User: How can a small helical protein grip a surface where oily side chains sit among charged ones? The target is a type II toxin-antitoxin VapC family toxin from Candidatus Methanoperedenaceae, and the minibinder has 67 residues.

Target: MTESKKPGSKIILDTCVLLEYFLNSKKADEVEKLLNKIVSGELEGHISSSTITEITTIFIRENAENKIPEVLDFLKNSFLIIDTTPEIAFLAGTIKAKYQTREKGLSHVDAVICASAILFDCTIVTYDSEFDRVSEVIIKRPQNIK

Starting binder: MSRRRNGELTREERERAAILASQARGFTFMLSHFLRYGEPRPDTAERVRRYLRLIRDLIDEIEEVIA

The two are predicted to dock like this:
């Protein structure tokens, strides 16, 4: 039995989008509009478990460790968290190898996000243009989510 | 205690205050979500106080920028 959800209603956020909201101000308004749609259930929001690794790392590095428990609670309650299973890890490696060039390559986490998006039929929401090269995924910027 | 008299902010001070205000807004949004959609639990008041402390600390940092 086949497709039961429309493209674009399931999204996976790249870490940079969340960091813009939690630690910066310039794009906070447009990210908050997106977050409202996720918390209301209008959009089915996903993050990779690897995004939690990245957020934890950056918050500690930026001396914001005391904020992590509340941010993590929010993420756990608002998002479906996709673990890096062996299937996702294998596909991520395939994507990483396919799009590696001498001068450019997807990070491990970016490849995991791509693999997760493919397997869970999610649109990737990011500010990072590196994803634009990956033909297997659909990319949107936070301000373009309707 | 050091105090500002003329009320003007430098570009840098204004930018720092804007970042801190945006962060306080974010934790307020998260607190509202927790209260609206959070599951009942015996530590709810304690968790609310943790959100409020984070927001208060950010507000205090804005005060220091404009002091």
């Amino acid at each position: 039995m086949t497709e039961s959800k429309k493209p674009g209603s399931k999204i996976i956020l790249d870490t940079c989008v969340l960091l813009e909201y939690f630690l910066n101000s310039k794009k906070a308004d447009e990210v908050e509009k997106l977050l409202n749609k996720i918390v209301s259930g209008e959009l089915e929001g996903h993050i990779s478990s690897s995004t939690i690794t990245e957020i934890t790392t950056i918050f500690i590095r930026e001396n914001a460790e005391n904020k992590i428990p509340e941010v993590l609670d929010f993420l756990k309650n608002s998002f479906l968290i996709i673990d890096t299973t062996p299937e996702i890890a294998f596909l991520a490696g395939t994507i990483k190898a396919k799009y590696q060039t001498r001068e450019k390559g997807l990070s491990h986490v970016d490849a995991v996000i791509c693999a997760s998006a493919i397997l869970f039929d999610c649109t990737i929401v990011t500010y990072d243009s590196e994803f634009d090269r990956v033909s297997e995924v659909i990319i949107k910027r936070p301000q373009n989510i309707k | 205690m050091s105090r500002r008299r003329n009320g003007e902010l430098t570009r840098e001070e204004r930018e720092r205050a804007a970042i801190l205000a945006s962060q306080a807004r974010g934790f307020t949004f998260m607190l509202s979500h927790f209260l609206r959609y959070g599951e009942p639990r015996p530590d709810t008041a304690e968790r609310v106080r943790r959100y409020l402390r984070l927001i208060r600390d950010l507000i205090d940092e804005i005060e220091e920028v404009i002091a």

Model: It has to cover nonpolar groups without stranding charges away from water or a partner. Initially, the binder's first helix lies against target F22, V39, V71 and F74, while its second meets target E70 and D73. All structures and outcomes here come from computation, so they are plausible but unconfirmed by measurement. Each design is compared with the reference, the best so far.

User: What do I19V, S22R and L54S do together?

Model: They are predicted to be harmful. In the starting binder, I19 grazes target L23 and S25, S22 hydrogen-bonds to the target's N24 backbone, and L54 rests against target N66, K67 and E70. The variant has no reliable placement, so blame cannot be divided among the replacements. The reference stays.

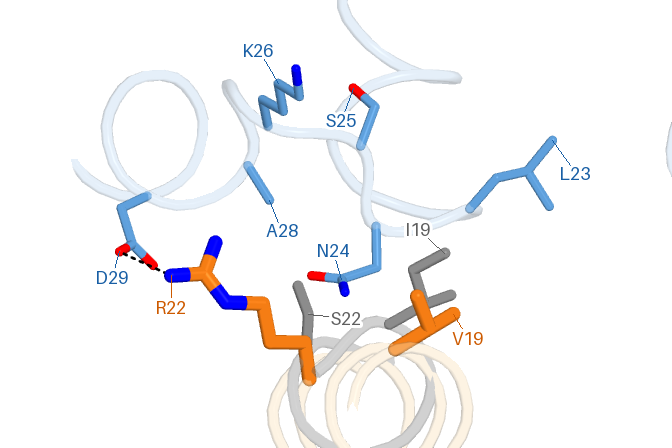
Binder S22R and I19V near target L23, N24 and S25, with old side chains gray, new ones orange and target residues blue. Only one of the repeated predictions is pictured each time, with dashes for its possible hydrogen bonds; the text follows the consensus of the predictions, so the two can differ.

User: What about A18Q?

Model: It is predicted to be harmless, with no gain either. Alanine and glutamine both just brush target S25, suggesting that this first-helix position is peripheral. The reference keeps alanine.

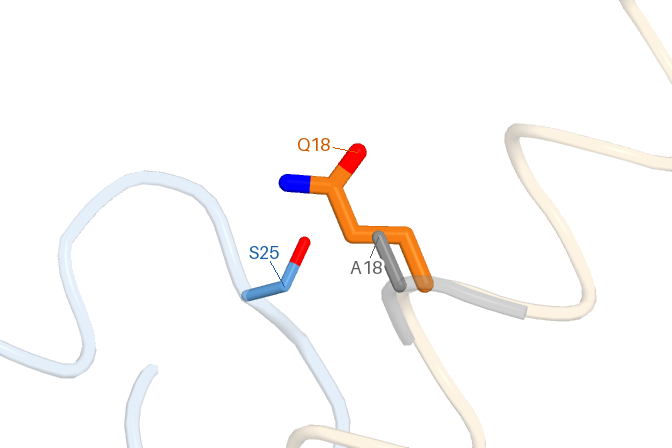
Binder A18Q beside target S25.

User: And H33F, further along that helix?

Model: Predicted binding is essentially unchanged. Histidine lies against target V39 and F74 and hydrogen-bonds to S78. Phenylalanine keeps that packing and contacts target N77 and S78, perhaps offsetting the lost bond. Histidine stays.

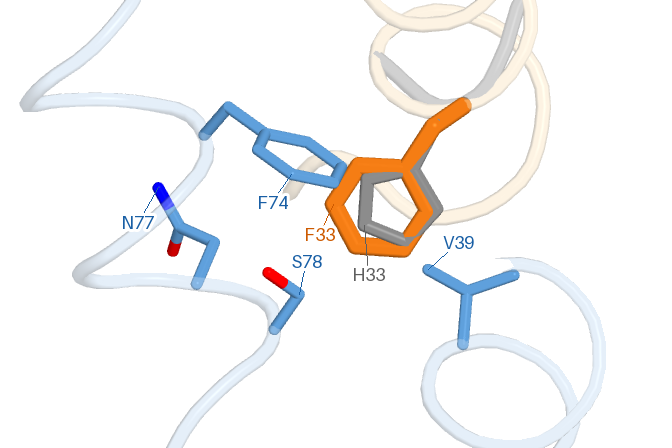
Binder H33F among target V39, F74, N77 and S78.

User: How does G26I fare?

Model: This replacement is predicted to weaken binding. Glycine, in the first helix, only skims target Y21, and with isoleucine the binder cannot be placed with confidence. A bulky, branched side chain may not fit where the helix approaches the target, and it is not retained.

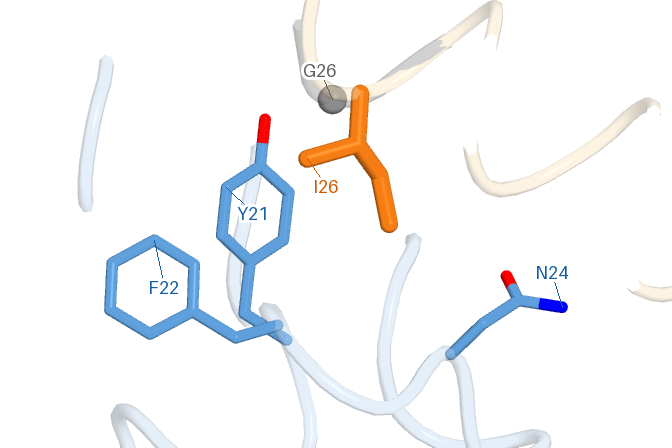
Binder G26I near target Y21, F22 and N24.

User: What happens with Q23F, R25N and L58W?

Model: The combination is predicted to be very harmful and is dropped. Binder Q23 originally hydrogen-bonds to the target's L23 backbone, R25 forms salt bridges with target D29 and E32, and L58 touches target K67. The replacements remove a hydrogen-bonding amide and a positive charge while adding bulk. No dependable arrangement emerges to show which matters most.

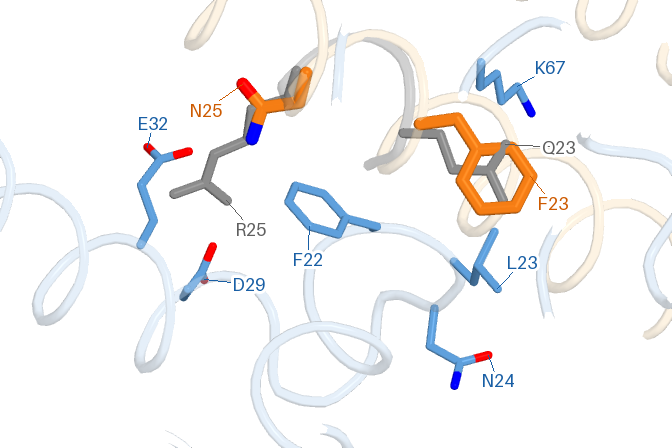
Binder Q23F and R25N, overlaid on the earlier design's pose, near target L23, D29 and E32.

User: What does G26A do?

Model: It is predicted to strengthen binding, and this design becomes the reference. Where glycine hardly reaches target Y21, alanine sits against it. Its methyl group probably fills a space too small for isoleucine, and alanine also generally favors a helix more than glycine does.

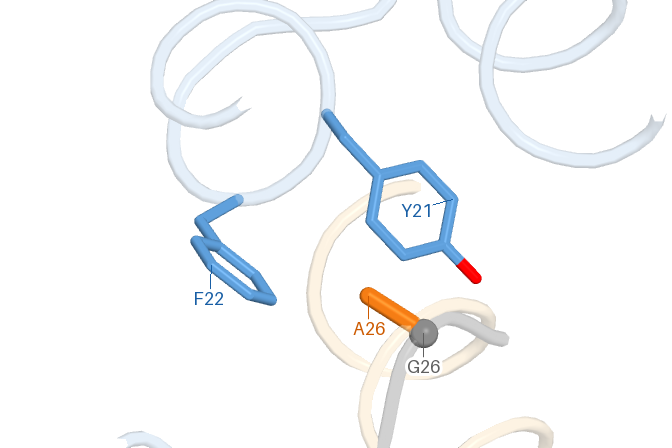
Binder G26A beside target Y21 and F22.

User: And F29I?

Model: It is predicted to weaken binding sharply, so phenylalanine stays. From the first helix, the ring spans target Y21, E32, L35, N36, V39 and F74, whereas the isoleucine variant has no trustworthy placement. Being hydrophobic seems insufficient here without the ring's reach and flat shape.

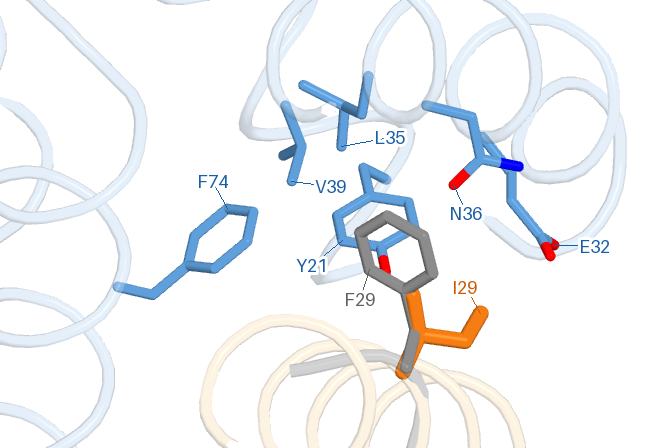
Binder F29I among target Y21, E32, L35, N36, V39 and F74.

User: What about its neighbor, with M30Y?

Model: That is predicted to be very harmful, and methionine remains. Its flexible chain nestles among target F22, V71 and F74. With tyrosine, the binder's position becomes uncertain. A rigid ring tipped with a hydroxyl plausibly fits this nonpolar hollow poorly.

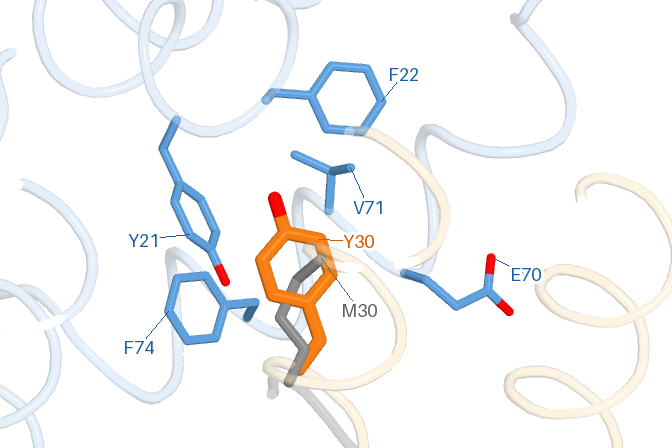
Binder M30Y near target F22, V71 and F74.

User: How does R50G, in the second helix, turn out?

Model: It is predicted to be helpful and enters the reference. Arginine lies along target E70 and forms a salt bridge with it, while glycine scarcely reaches it. Elsewhere, binder Q23 gains hydrogen bonds to the target's F22 backbone and K67, and binder F27 gains contact with target F22. Binder S22 loses its bond to target N24, and binder R25 loses packing with target D29 and its bridge to E32. Removing arginine may let the binder settle more favorably overall.

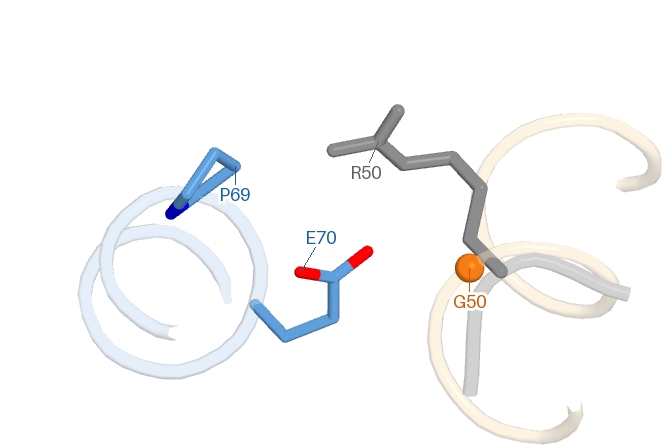
Binder R50G near target P69 and E70.

User: What comes of R41F?

Model: This one is predicted to be harmful, so arginine stays. From the binder's loop, R41 forms a salt bridge with target D73, but phenylalanine finds no lasting contact. Binder R47 also loses a bridge that it makes to target E70 in the reference. A new hydrogen bond from binder Y51 to target D73 apparently fails to compensate.

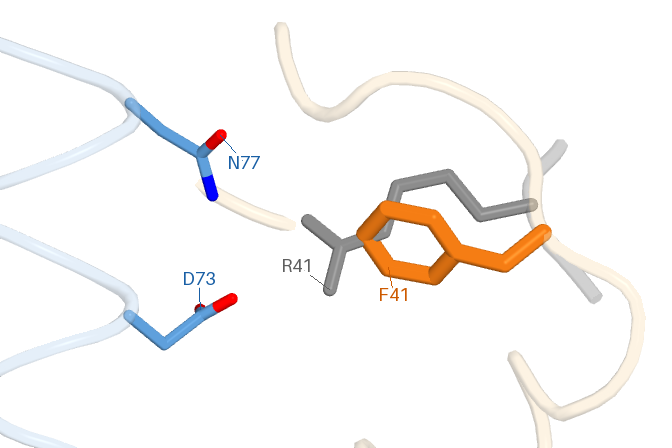
Binder R41F near target D73 and N77.

User: And A26V, F27I and R53K together?

Model: They are predicted to weaken binding greatly and are not kept. Valine adds target F22 to alanine's Y21 contact, but isoleucine loses the hold of binder F27 on target F22, K67, E70 and V71. Neither residue at binder position 53 engages the target consistently. Binder F29 and M30 gain packing, while Q23 loses its bond to target F22 and R47 its bridge to target E70. Losing the ring is a plausible cause, though this design cannot isolate it.

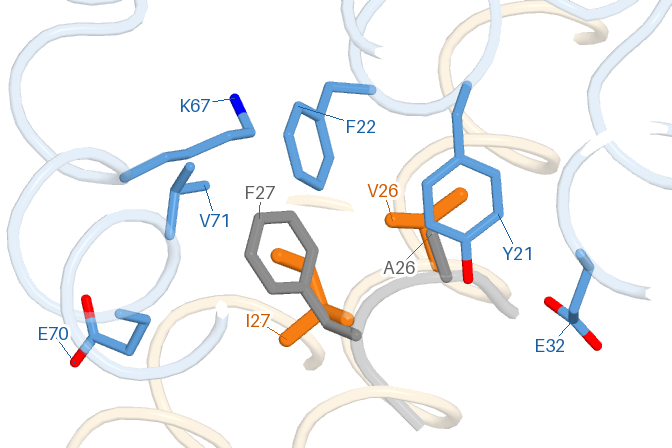
Binder F27I and A26V near target Y21, F22, K67, E70 and V71.

User: What does E39V change?

Model: It is predicted to be harmless but brings no advantage. Neither glutamate nor valine at this binder loop position maintains a target contact, which may explain the indifference. The reference is unchanged.

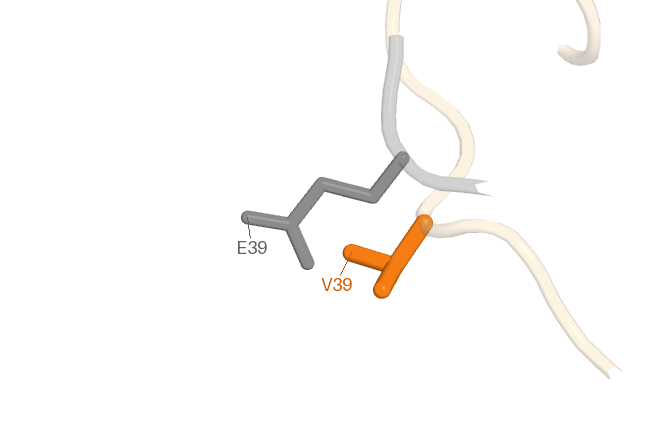
Binder E39V, with no target residue near enough to draw.

User: How about I19H?

Model: It is predicted to be strongly harmful, and isoleucine remains. I19 only grazes target F22, L23 and S25 from the first helix. Histidine presses against target L23 and hydrogen-bonds to its backbone, but binder F27 loses contact with target F22. The local gain may cost more valuable packing, although the contacts do not clearly explain so large an effect.

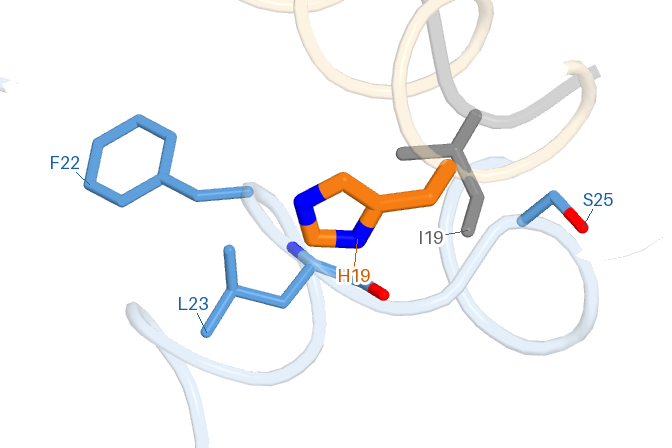
Binder I19H beside target F22, L23 and S25.

User: What about A26L, F27Y and L54M?

Model: Together they are predicted to weaken binding severely, leaving the reference as it is. There, binder A26 meets target Y21, F27 meets target F22, K67, E70 and V71, and L54 meets target N66, K67 and E70. The variant cannot be positioned reliably. Crowding by leucine would agree with G26I, but the added hydroxyl or the methionine could also contribute.

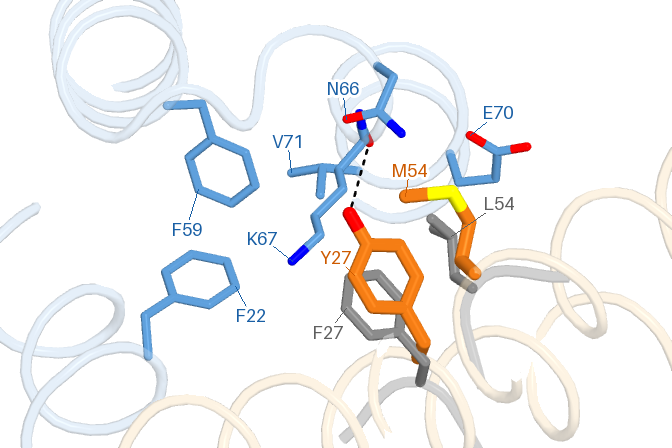
Binder F27Y and L54M near target F22, N66, K67, E70 and V71.

User: And F27E alone?

Model: It is predicted to be very harmful and is discarded. Phenylalanine fits against target F22, K67, E70 and V71, while glutamate merely brushes K67 and E70. Binder Q23 shifts its backbone partner from target F22 to L23, and binder R47 loses its bridge to target E70. Binder R25 regains its bridge to target E32, and F29 its packing with target Y21. The likely problem is lost nonpolar coverage, possibly compounded by a negative charge near target E70.

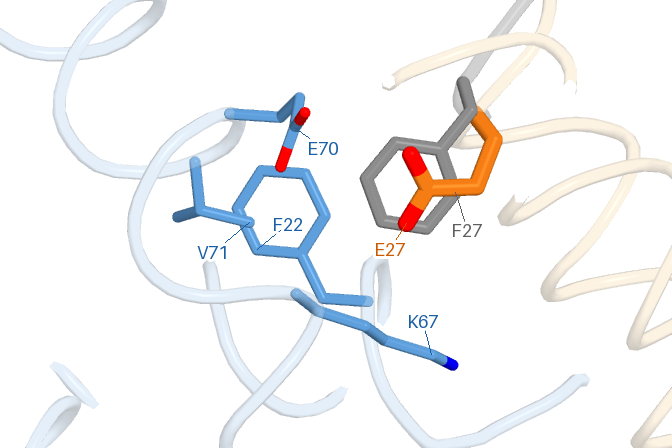
Binder F27E among target F22, K67, E70 and V71.

User: What do S2A, Y37N and T44A do?

Model: They are predicted to strengthen binding, and all enter the reference. Binder position 2, near the chain's start, and position 44, in the second helix, have no persistent target contact before or after. Y37, in the first helix, skims target V39, and asparagine loses even that. The contacts do not explain the gain, and no single replacement can be credited.

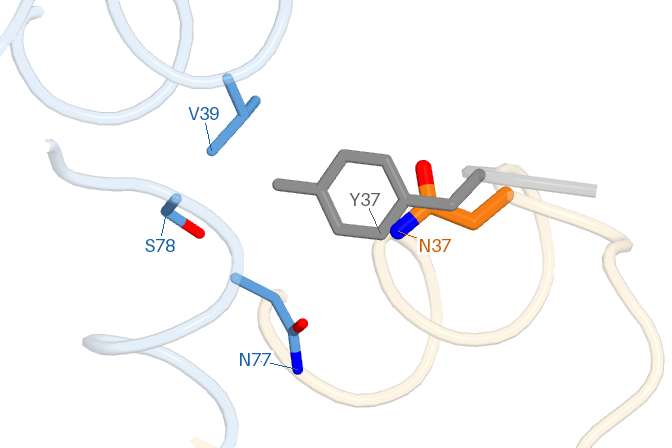
Binder Y37N near target V39, N77 and S78.

User: Which design comes out best overall?

Model: The one carrying S2A, G26A, Y37N, T44A and R50G. It is predicted to bind far better than the start, with a confidently modelled interface.

Final binder: MARRRNGELTREERERAAILASQARAFTFMLSHFLRNGEPRPDAAERVRGYLRLIRDLIDEIEEVIA

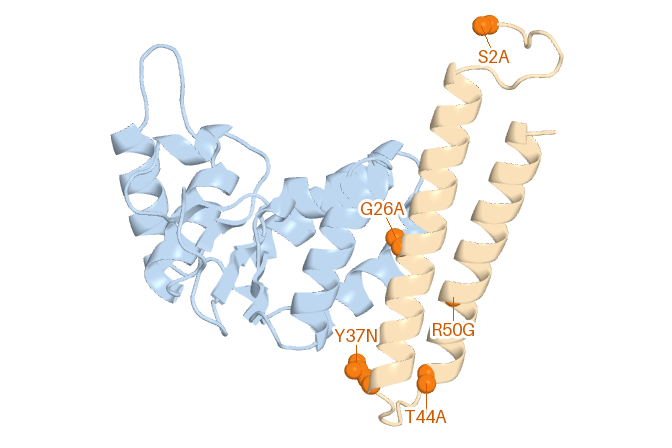
The whole final complex, with the target pale blue, the binder pale orange and side chains that differ from the start as orange spheres.

User: So what does this target want from a binder?

Model: The predictions favor a closely fitted nonpolar face on the first helix. That means small alanine at 26 against target Y21, phenylalanine at 27 against target F22 and V71, phenylalanine at 29 against target L35, V39 and F74, and flexible methionine at 30 between target F22 and F74. Binder position 33 accepts histidine or phenylalanine.

Around that face, they favor positive charge toward target E70 and D73, supplied by binder R41 and R47, although glycine is preferred to arginine at 50. Binder Q23 contributes hydrogen bonds and L54 packing, but neither is tested alone, and R47 is never replaced.

The predictions argue against bulk at binder position 26, glutamate at 27, isoleucine at 29, tyrosine at 30, histidine at 19 and phenylalanine at 41. An extra polar contact at the rim appears to be worth less than keeping the central packing intact.